Antibody Fv design against a nucleotidyltransferase

Target (residues unprefixed): MDEIGKIVSGFDYVSAAYVFGSYVHNDDFNDIDAALVISKELNPYTSFKFEMVVARELERRIKPRFEFDVKILNHSPIEFQYEVLKDGEAVFLRDRDHLCKLSLC

Starting Fv (heavy chain H: and light chain L:, each numbered sequentially): VH: EVQLVESGGGLVQPGGSLRLSCAASGFTFDDLVLSWVRQAPGKGLEWVASINLDYGTTDYADSVKGRFTISADTSKNTAYLQMNSLRAEDTAVYYCARHKRFMYTLALWGQGTLVTVSS VL: DIQMTQSPSSLSASVGDRVTITCRASQDVEFRVAWYQQKPGKAPKLLIYSADLRKSGVPSRFSGSGSGTDFTLTISSLQPEDFATYYCQQSESYPWTFGQGTKVEIK

Co-folded model of the target and the binder:
Amino acid sequence: MDEIGKIVSGFDYVSAAYVFGSYVHNDDFNDIDAALVISKELNPYTSFKFEMVVARELERRIKPRFEFDVKILNHSPIEFQYEVLKDGEAVFLRDRDHLCKLSLC
Amino acid sequence: EVQLVESGGGLVQPGGSLRLSCAASGFTFDDLVLSWVRQAPGKGLEWVASINLDYGTTDYADSVKGRFTISADTSKNTAYLQMNSLRAEDTAVYYCARHKRFMYTLALWGQGTLVTVSS
Amino acid sequence: DIQMTQSPSSLSASVGDRVTITCRASQDVEFRVAWYQQKPGKAPKLLIYSADLRKSGVPSRFSGSGSGTDFTLTISSLQPEDFATYYCQQSESYPWTFGQGTKVEIK
Repeated sequence: MDEIGKIVSGFDYVSAAYVFGSYVHNDDFNDIDAALVISKELNPYTSFKFEMVVARELERRIKPRFEFDVKILNHSPIEFQYEVLKDGEAVFLRDRDHLCKLSLC
Repeated sequence: EVQLVESGGGLVQPGGSLRLSCAASGFTFDDLVLSWVRQAPGKGLEWVASINLDYGTTDYADSVKGRFTISADTSKNTAYLQMNSLRAEDTAVYYCARHKRFMYTLALWGQGTLVTVSS
Repeated sequence: DIQMTQSPSSLSASVGDRVTITCRASQDVEFRVAWYQQKPGKAPKLLIYSADLRKSGVPSRFSGSGSGTDFTLTISSLQPEDFATYYCQQSESYPWTFGQGTKVEIK
């Protein structure tokens, strides 16, 4: 948990990060779901590349090795945003106003 | 039960066209990647094409680029492979498979559908 | 493109034997290698991902190891149901590539 936040803090555009979903017991792939709130508008191509870069950095640096599914929250469906904020665990907060960016989306 | 089912294979003459379907059940098409992988008789596995269902981006093997088109209809939970200008070397069992967006490891496979390209 | 070279192309072994299959990548793929089992007339089945992580439901006699360019699949005690062809696959970059396969025959 704390290592996830430390690694994510190295990406300047990340305003907040959450861990959520089925990180609980019995995952077949030892995977962790993470959501990012970002401070910059990205198109679909650059969003996917950024998500992949963050996911692969987490896989490289975190022991034991986990696979990460990383999603940018800013323009995700509102139900998904709600689930992450309600049930997720914040692991990094750079900007206290990151929720304002979600509400504008 | 989670599964993928391919259909649309058959016998076609060189230069012809076929459309393969891959129907999903037990899960919805959302933030996944669907891929087509083929296996010529008695040969190994060859990746053919992928579609990222989240962003809609596609990738193709050089051997099929320009001739094959991968697509998906999320309302029907079905992916497609449109195969044009078929050649004898396209003869294979075509599998559809699912994986997570960044892993590219194929955890769920369909049963395959045979495509035979012959005069 | 990243080429995956498997060795051996085939082998025969007895029930209970330790079997080792190797796979070499033409470029560094870190730990992004998967291993599949395929039986005649069936689709491939994922055994190992990320070089050494066993998929749920795969017997513990299957294990993977390696990093960088050299990878190994090991079956610690071969069983009759392990008669199959095994493929490695790199998951580092497109185009994804598979090894040519290793056919395991039970004596």

All structures and effects described here are a model's predictions, and none has been measured.

Round 1. H:p.Phe102Leu/H:p.Met103Arg changes two neighbors in CDR-H3. H:Phe102 rests on the target's helical residues Phe48, Glu51, Met52 and Ala55, and H:Met103 on Phe29 and Glu67. Against the target, the pair makes for a better predicted binder and becomes the working design. The leucine trades Ala55 for strand residues Asp69 and Val70. The arginine forms salt bridges with Glu59 and Glu67 and a hydrogen bond to the Phe68 backbone. A positive charge plausibly suits this acidic patch, though either mutation could supply the gain.

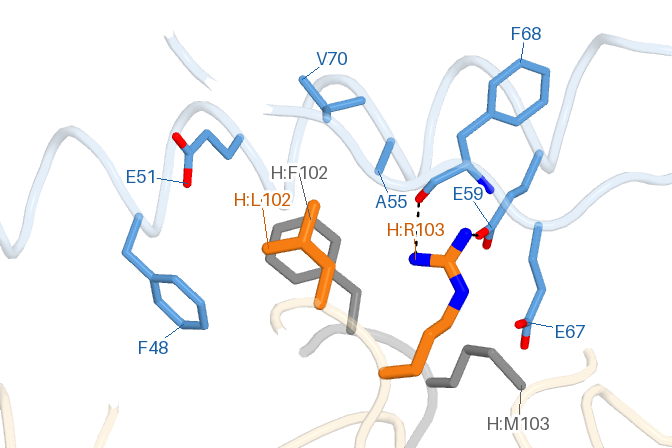
H:p.Phe102Leu/H:p.Met103Arg near Phe48, Glu51, Glu59 and Glu67, with old side chains gray, new ones orange and target residues blue. Dashes in these pictures mark polar contacts in a single prediction; a bond that most other predictions lack is treated as absent in the text.

Round 2. In H:p.Tyr55Val/H:p.Arg101Asn/L:p.Phe31Asn/L:p.Tyr49Arg, H:Tyr55 of CDR-H2 starts against Pro44, Ser47, Phe48 and Glu51, and H:Arg101 of CDR-H3 pairs with Glu51 and Asp69. L:Phe31 of CDR-L1 touches Glu59 and Arg65, and framework L:Tyr49 touches Glu67. Scoring places the variant far below the working design. The model cannot place it reliably, perhaps because three aromatic rings and a key charge disappear together.

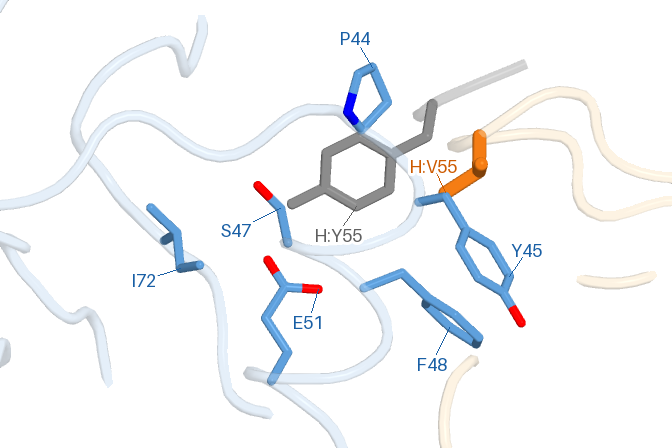
H:p.Tyr55Val near Pro44, Ser47, Phe48 and Glu51.

Round 3. H:p.Tyr55Leu/L:p.Tyr49Phe replaces the tyrosine that hydrogen-bonds to Glu51 and the one lying against Glu67. From what the model says, this likely has little effect on binding, and the working design stays. H:Leu55 covers Pro44, Tyr45 and Phe48, and L:Phe49 still meets Glu67. Neither hydroxyl appears essential here.

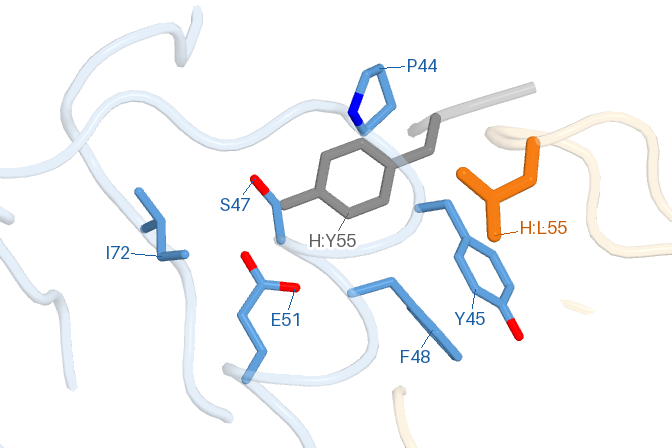
H:p.Tyr55Leu near Pro44, Tyr45, Phe48 and Glu51.

Round 4. H:p.Asn52Tyr/H:p.Lys100Asn/H:p.Leu102Val/H:p.Arg103Lys alters H:Asn52, which grazes Phe48 from CDR-H2, and three CDR-H3 residues. H:Lys100 pairs with the target's Asp31, while H:Leu102 and H:Arg103 make the contacts from round 1. On this prediction, the set would make binding weaker, and it is dropped. No dependable pose emerges, so any explanation is tentative, but shortening three contact side chains may loosen the loop's hold.

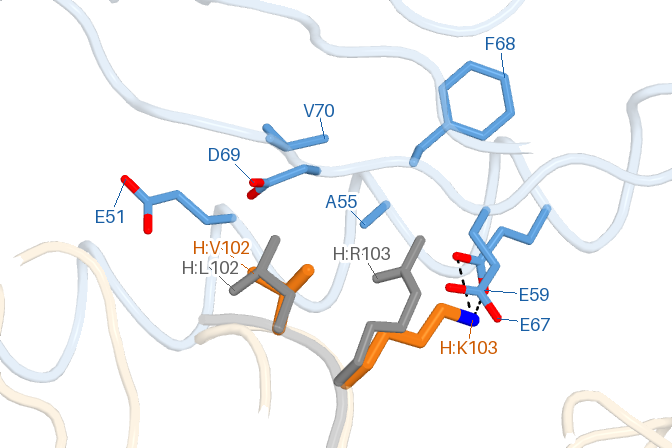
H:p.Leu102Val/H:p.Arg103Lys near Glu51, Glu59, Glu67 and Val70.

Round 5. H:p.Thr57Ile/L:p.Arg54Leu replaces a CDR-H2 threonine that just reaches Pro44 and a CDR-L2 arginine with no lasting target contact. The result is a better predicted binder, and both mutations carry forward. H:Ile57 settles against Tyr45 and Phe48, while L:Leu54 stays clear of the target. Added hydrophobic contact with the two rings is the likeliest reason, although an indirect light-chain effect is possible.

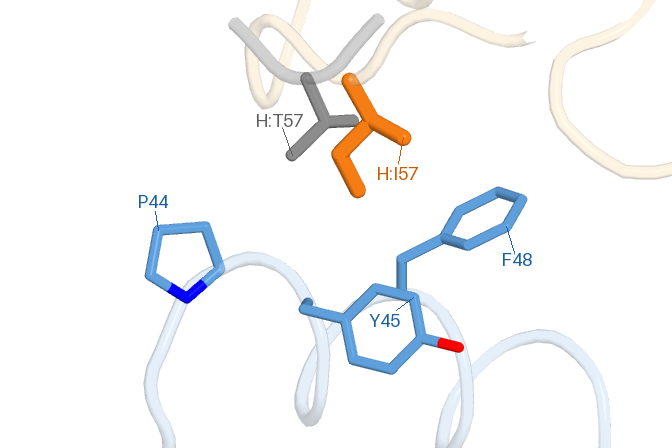
H:p.Thr57Ile near Pro44, Tyr45 and Phe48.

Round 6. H:p.Tyr55Val/L:p.Leu53Ala shrinks the tyrosine on the Pro44–Glu51 helical surface and a CDR-L2 leucine that brushes Arg65. Scoring puts the pair below the working design, so it is discarded. Neither new residue keeps steady contact, and nearby L:Ser50 loses interactions with Arg65 and Glu67. Packing that is removed without replacement probably accounts for the decline.

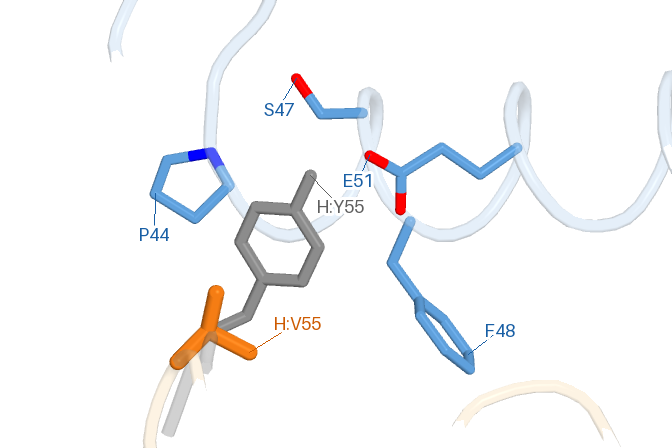
H:p.Tyr55Val near Pro44, Ser47, Phe48 and Glu51.

Round 7. H:p.Tyr55Ala/H:p.Arg103Ile removes the same tyrosine and the arginine bridging Glu59 and Glu67. The model suggests that this diminishes binding, and the working design stands. Both replacements lose their hold on the target. H:Lys100 picks up contacts with Asp31, Asp33 and Asp69, apparently too little to offset two vacated sites.

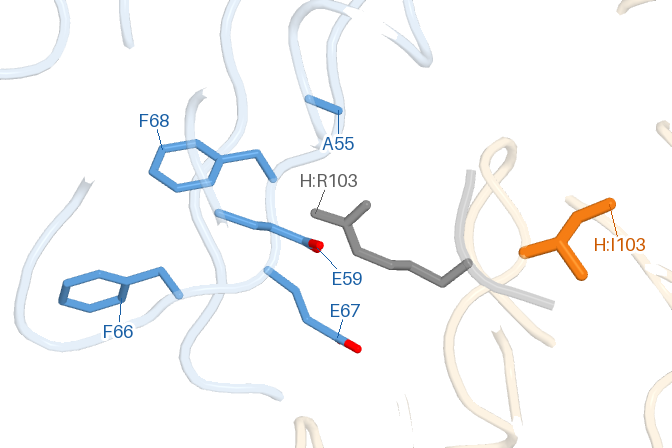
H:p.Arg103Ile near Glu59, Glu67 and Phe68.

Round 8. H:p.Arg103Lys/L:p.Phe31Asp changes that arginine again, along with the phenylalanine lying on Arg65. Binding is predicted to be weaker, and neither mutation is kept. L:Asp31 gains a salt bridge with Arg65. H:Lys103 still pairs with Glu59 but loses the Glu67 bridge and the Phe68 backbone bond. In this pose, arginine's broad guanidinium may reach more partners than lysine's amine, though losing the light-chain ring could also matter.

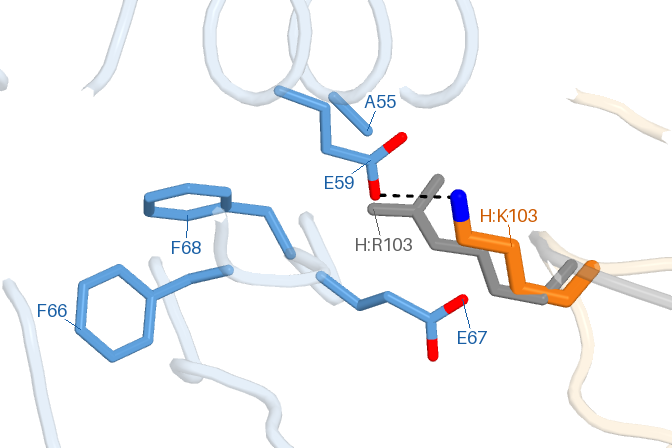
H:p.Arg103Lys near Glu59, Glu67 and Phe68.

Round 9. L:p.Glu92Asp/L:p.Trp96Leu lies in CDR-L3. L:Glu92 holds Arg56 through a salt bridge and a backbone hydrogen bond, while L:Trp96 makes no steady target contact. The pair makes for a better predicted binder and is adopted. L:Asp92 keeps both interactions, and L:Leu96 remains off the target, so local contacts do not explain the gain. CDR-H3 may settle differently, since H:Arg101 now reaches Asp33 and H:Arg103 reaches Met52.

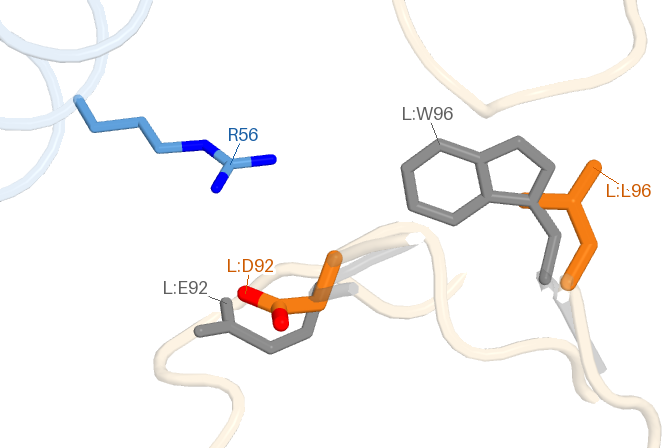
L:p.Glu92Asp/L:p.Trp96Leu with target Arg56.

Round 10. H:p.Asp54Asn/H:p.Arg101Tyr/H:p.Ala107Pro/L:p.Tyr49His affects two charged sites: H:Asp54 of CDR-H2 pairs with Lys71, and H:Arg101 with Asp33 and Asp69. H:Ala107 of CDR-H3 and L:Tyr49 both touch Phe29, the tyrosine also meeting Glu67. Scoring ranks the set below the working design, which is retained. The pose shifts, and H:Asn54 and H:Pro107 lose contact. H:Tyr101 hydrogen-bonds to Glu51 and L:His49 to Glu67, probably a poor exchange for the salt bridges and Phe29 packing.

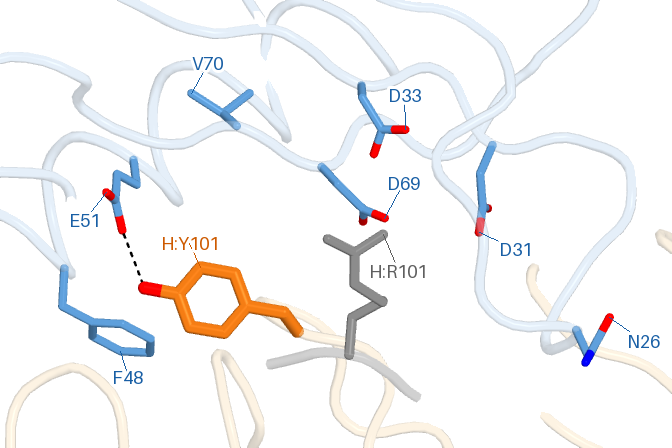
H:p.Arg101Tyr near Asp33, Glu51 and Asp69.

Round 11. L:p.Arg32Asn/L:p.Asp52Pro replaces a CDR-L1 arginine that lies against Arg56 despite their like charges, and a CDR-L2 aspartate paired with Arg65. According to the model, this likely diminishes binding greatly, and it is set aside. L:Asn32 hardly reaches Arg56, L:Pro52 disengages, and L:Ser50 loses its hydrogen bonds to Arg65. Releasing Arg65 is a plausible cause, and proline may also distort the loop.

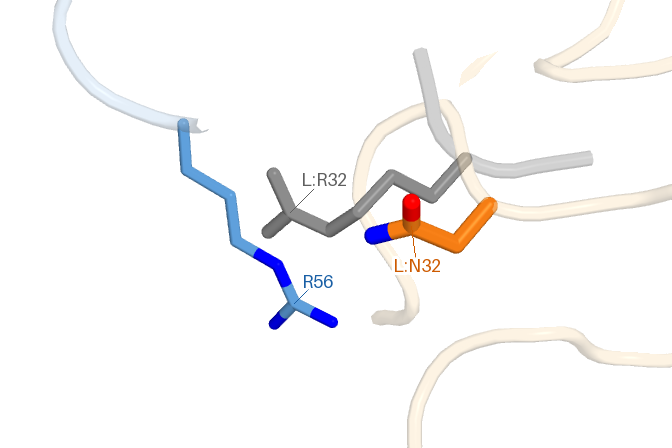
L:p.Arg32Asn beside Arg56.

Round 12. H:p.Arg101Phe/H:p.Leu102Phe/L:p.Arg32Pro/L:p.Ser50Met removes the arginines at Asp33/Asp69 and at Arg56, a leucine now only skimming Phe48, Met52 and Lys71, and the serine bonded to Arg65. On this prediction, binding would be much weaker, so the working design is unchanged. In a shifted pose, H:Phe101 finds no steady partner and H:Phe102 lies on Asp69 and Lys71. Both new light-chain residues meet Met52, and L:Met50 also reaches Arg56. Nonpolar side chains seem unable to replace the lost polar anchors.

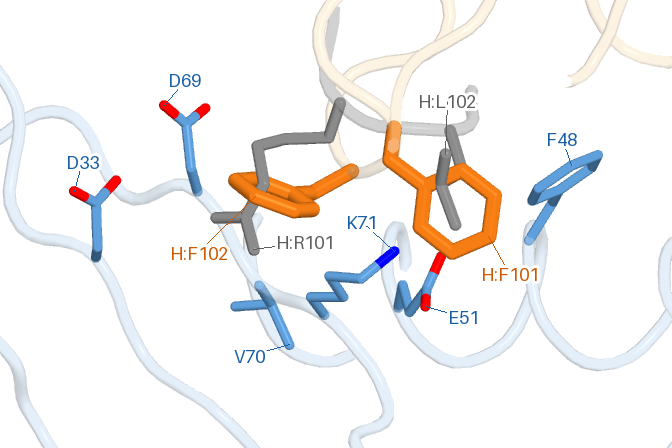
H:p.Arg101Phe/H:p.Leu102Phe near Asp33, Asp69 and Lys71, with the old binder superimposed on the new pose.

Round 13. H:p.Asn52Asp/H:p.Tyr55Phe/H:p.Arg101Lys/L:p.Arg32Gly changes the asparagine grazing Phe48, the tyrosine bonded to Glu51, and the same two arginines. Predicted binding is about unchanged, and the set is not adopted. H:Phe55 covers Pro44, Tyr45 and Phe48, and H:Lys101 keeps the Asp69 salt bridge. H:Asp52 and L:Gly32 make no stable contact, but L:Glu30 now pairs with Arg56. Preserving the charge at H:101 may be why so much change is tolerated.

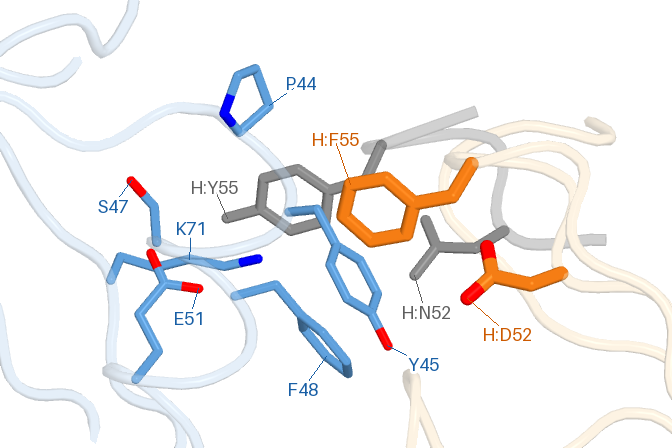
H:p.Tyr55Phe/H:p.Asn52Asp near Pro44, Tyr45, Phe48 and Glu51.

Round 14. H:p.Asp54Lys/H:p.Ile57Tyr/L:p.Tyr49Ser/L:p.Ser56His alters the residues facing Lys71, Tyr45, Phe29/Glu67 and, from CDR-L2, Asp28, respectively. Scoring places the set above the working design, which it replaces. H:Lys54 gives up the Lys71 salt bridge, but H:Tyr57 adds a hydrogen bond to the Tyr45 backbone and L:Ser49 one to Glu67. L:His56 keeps the backbone bond with Asp28, adds packing on Phe29 and hydrogen-bonds to Asn30. This fuller grip on the target loop may help, though no mutation is isolated.

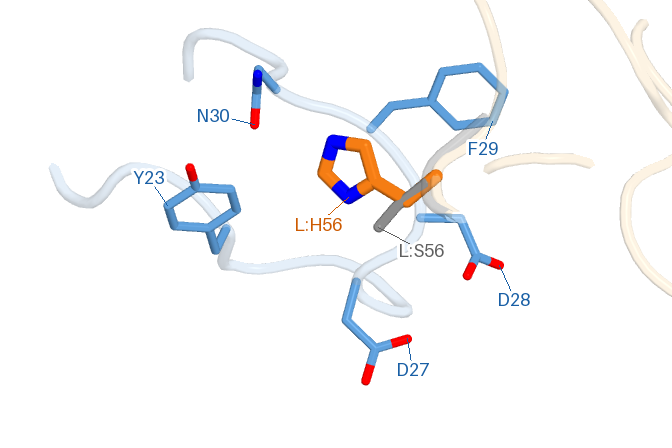
L:p.Ser56His near Asp28, Phe29 and Asn30.

Round 15. H:p.Tyr55Ser/H:p.Arg103Ser/L:p.Asp52Glu/L:p.Asp92Tyr replaces the tyrosine on Pro44, Phe48 and Glu51, the arginine bridging Glu59 and Glu67, and the aspartates paired with Arg65 and Arg56. From what the model says, this likely enhances binding, and all four carry forward. The pose shifts: H:Ser55 touches Pro44 and Tyr45, while H:Ser103 only grazes Met52. L:Glu52 adds packing to its Arg65 salt bridge, and L:Tyr92 keeps just the backbone bond to Arg56. H:Val33 now meets Phe48 and H:Lys100 meets Glu67, perhaps covering for the large side chains whose loss accompanied earlier declines.

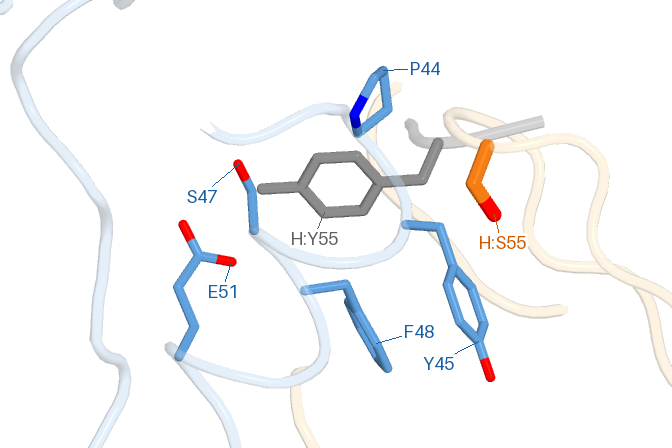
H:p.Tyr55Ser near Pro44, Tyr45, Phe48 and Glu51.

Round 16. H:p.Tyr57Thr/L:p.Phe31Met/L:p.Glu52Arg/L:p.Leu54Asp changes the tyrosine on Tyr45, the phenylalanine against Glu59, Arg60 and Arg65, the glutamate paired with Arg65, and a leucine just touching Asp28 and Phe29. Binding is predicted to be far weaker, and the set is dropped. The pose is too uncertain to read contacts from. Repulsion is one possibility, since the earlier pose would put L:Arg52 near Arg65 and L:Asp54 near Asp28.

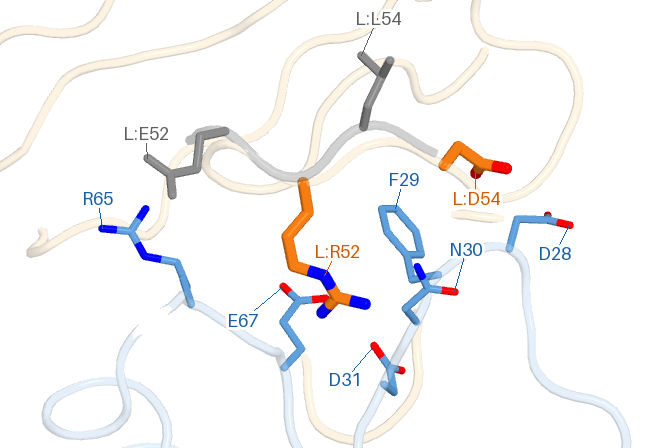
L:p.Glu52Arg/L:p.Leu54Asp near Asp28, Phe29 and Arg65, with the variant superimposed on the earlier design's pose.

Round 17. L:p.Ser49Asp/L:p.Tyr92Phe replaces the serine that touches Phe29 and hydrogen-bonds to Glu67, and the tyrosine with a backbone bond to Arg56. The pair makes for a much worse predicted binder and is not kept. L:Phe92 preserves its bond, whereas L:Asp49 still touches Phe29 but puts a negative charge beside Glu67. Trading a hydrogen bond for repulsion is the more likely cause.

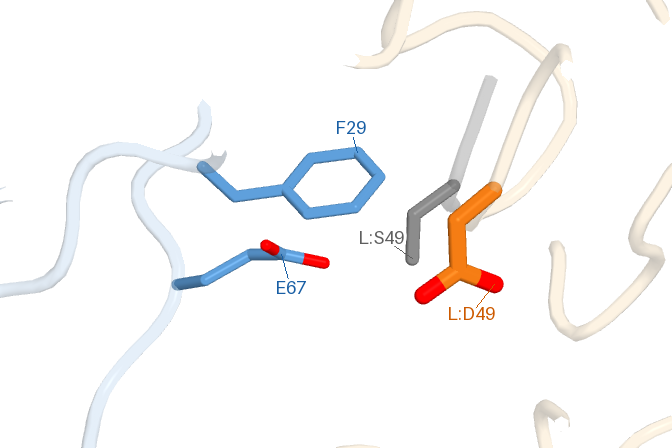
L:p.Ser49Asp near Phe29 and Glu67.

Round 18. H:p.Tyr57Ile/H:p.Arg101Gly/L:p.Glu52Ser/L:p.Ser91Ala changes the residues on Tyr45 and Arg65, a CDR-L3 serine with a backbone bond to Arg56, and H:Arg101. That arginine pairs with Glu51 and Asp69, bonds to the Val70 backbone and touches Lys71. Scoring puts the set below the working design, which stays. H:Ile57 and L:Ala91 keep their contacts, but H:Gly101 has none and L:Ser52 offers Arg65 only a hydrogen bond. The missing salt bridges probably explain the drop.

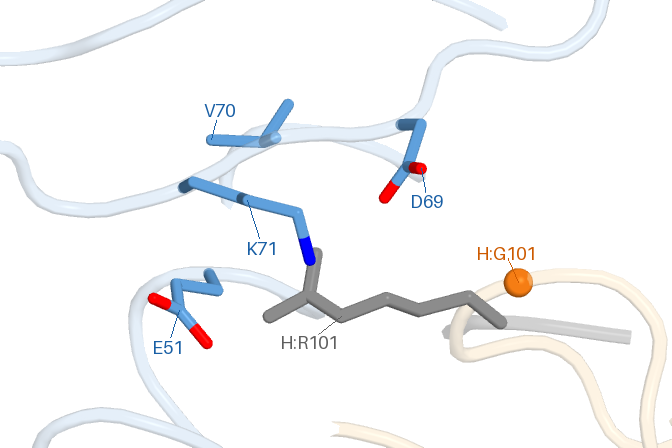
H:p.Arg101Gly near Glu51, Asp69, Val70 and Lys71.

The best design overall is that of round 15, which is predicted to bind far better than the start and has a confidently modelled interface. It carries H:p.Asp54Lys/H:p.Tyr55Ser/H:p.Thr57Tyr/H:p.Phe102Leu/H:p.Met103Ser and L:p.Tyr49Ser/L:p.Asp52Glu/L:p.Arg54Leu/L:p.Ser56His/L:p.Glu92Tyr/L:p.Trp96Leu.

Final sequence: VH: EVQLVESGGGLVQPGGSLRLSCAASGFTFDDLVLSWVRQAPGKGLEWVASINLKSGYTDYADSVKGRFTISADTSKNTAYLQMNSLRAEDTAVYYCARHKRLSYTLALWGQGTLVTVSS VL: DIQMTQSPSSLSASVGDRVTITCRASQDVEFRVAWYQQKPGKAPKLLISSAELLKHGVPSRFSGSGSGTDFTLTISSLQPEDFATYYCQQSYSYPLTFGQGTKVEIK

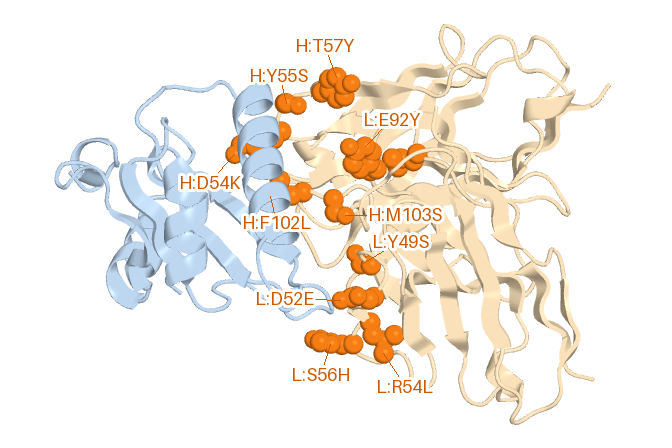
The whole final complex, with the target pale blue, the binder pale orange and side chains that differ from the start as orange spheres.

Against this target, the predictions favor a CDR-H3 that combines positive charge with hydrophobic packing. H:101 needs a basic side chain for Glu51 and Asp69: arginine is kept, lysine appears tolerated, and every variant with a neutral residue there falls behind. H:Lys100 pairs with target Asp31 and Glu67, while H:Leu102 fits between the Phe48–Met52 helix and the Asp69–Val70 strand. Nearby, a large side chain at H:57 suits Tyr45.

On the light chain, the predictions favor an acid at L:52 for Arg65, a neutral hydrogen-bond donor such as serine at L:49 for Glu67, and histidine at L:56 for the Asp28–Asn30 loop. L:Phe31 and L:Ser50 also hold Arg65, while L:91 and L:92 engage Arg56 through backbone bonds.

The changes to avoid are an acid beside Glu67, loss or reversal of the charge facing Arg65, and removal of several anchors at once. Small residues at H:55 and H:103 fare well only in the shifted pose, where other side chains reach Phe48 and Glu67. Because mutations always come in groups, these preferences remain inferences.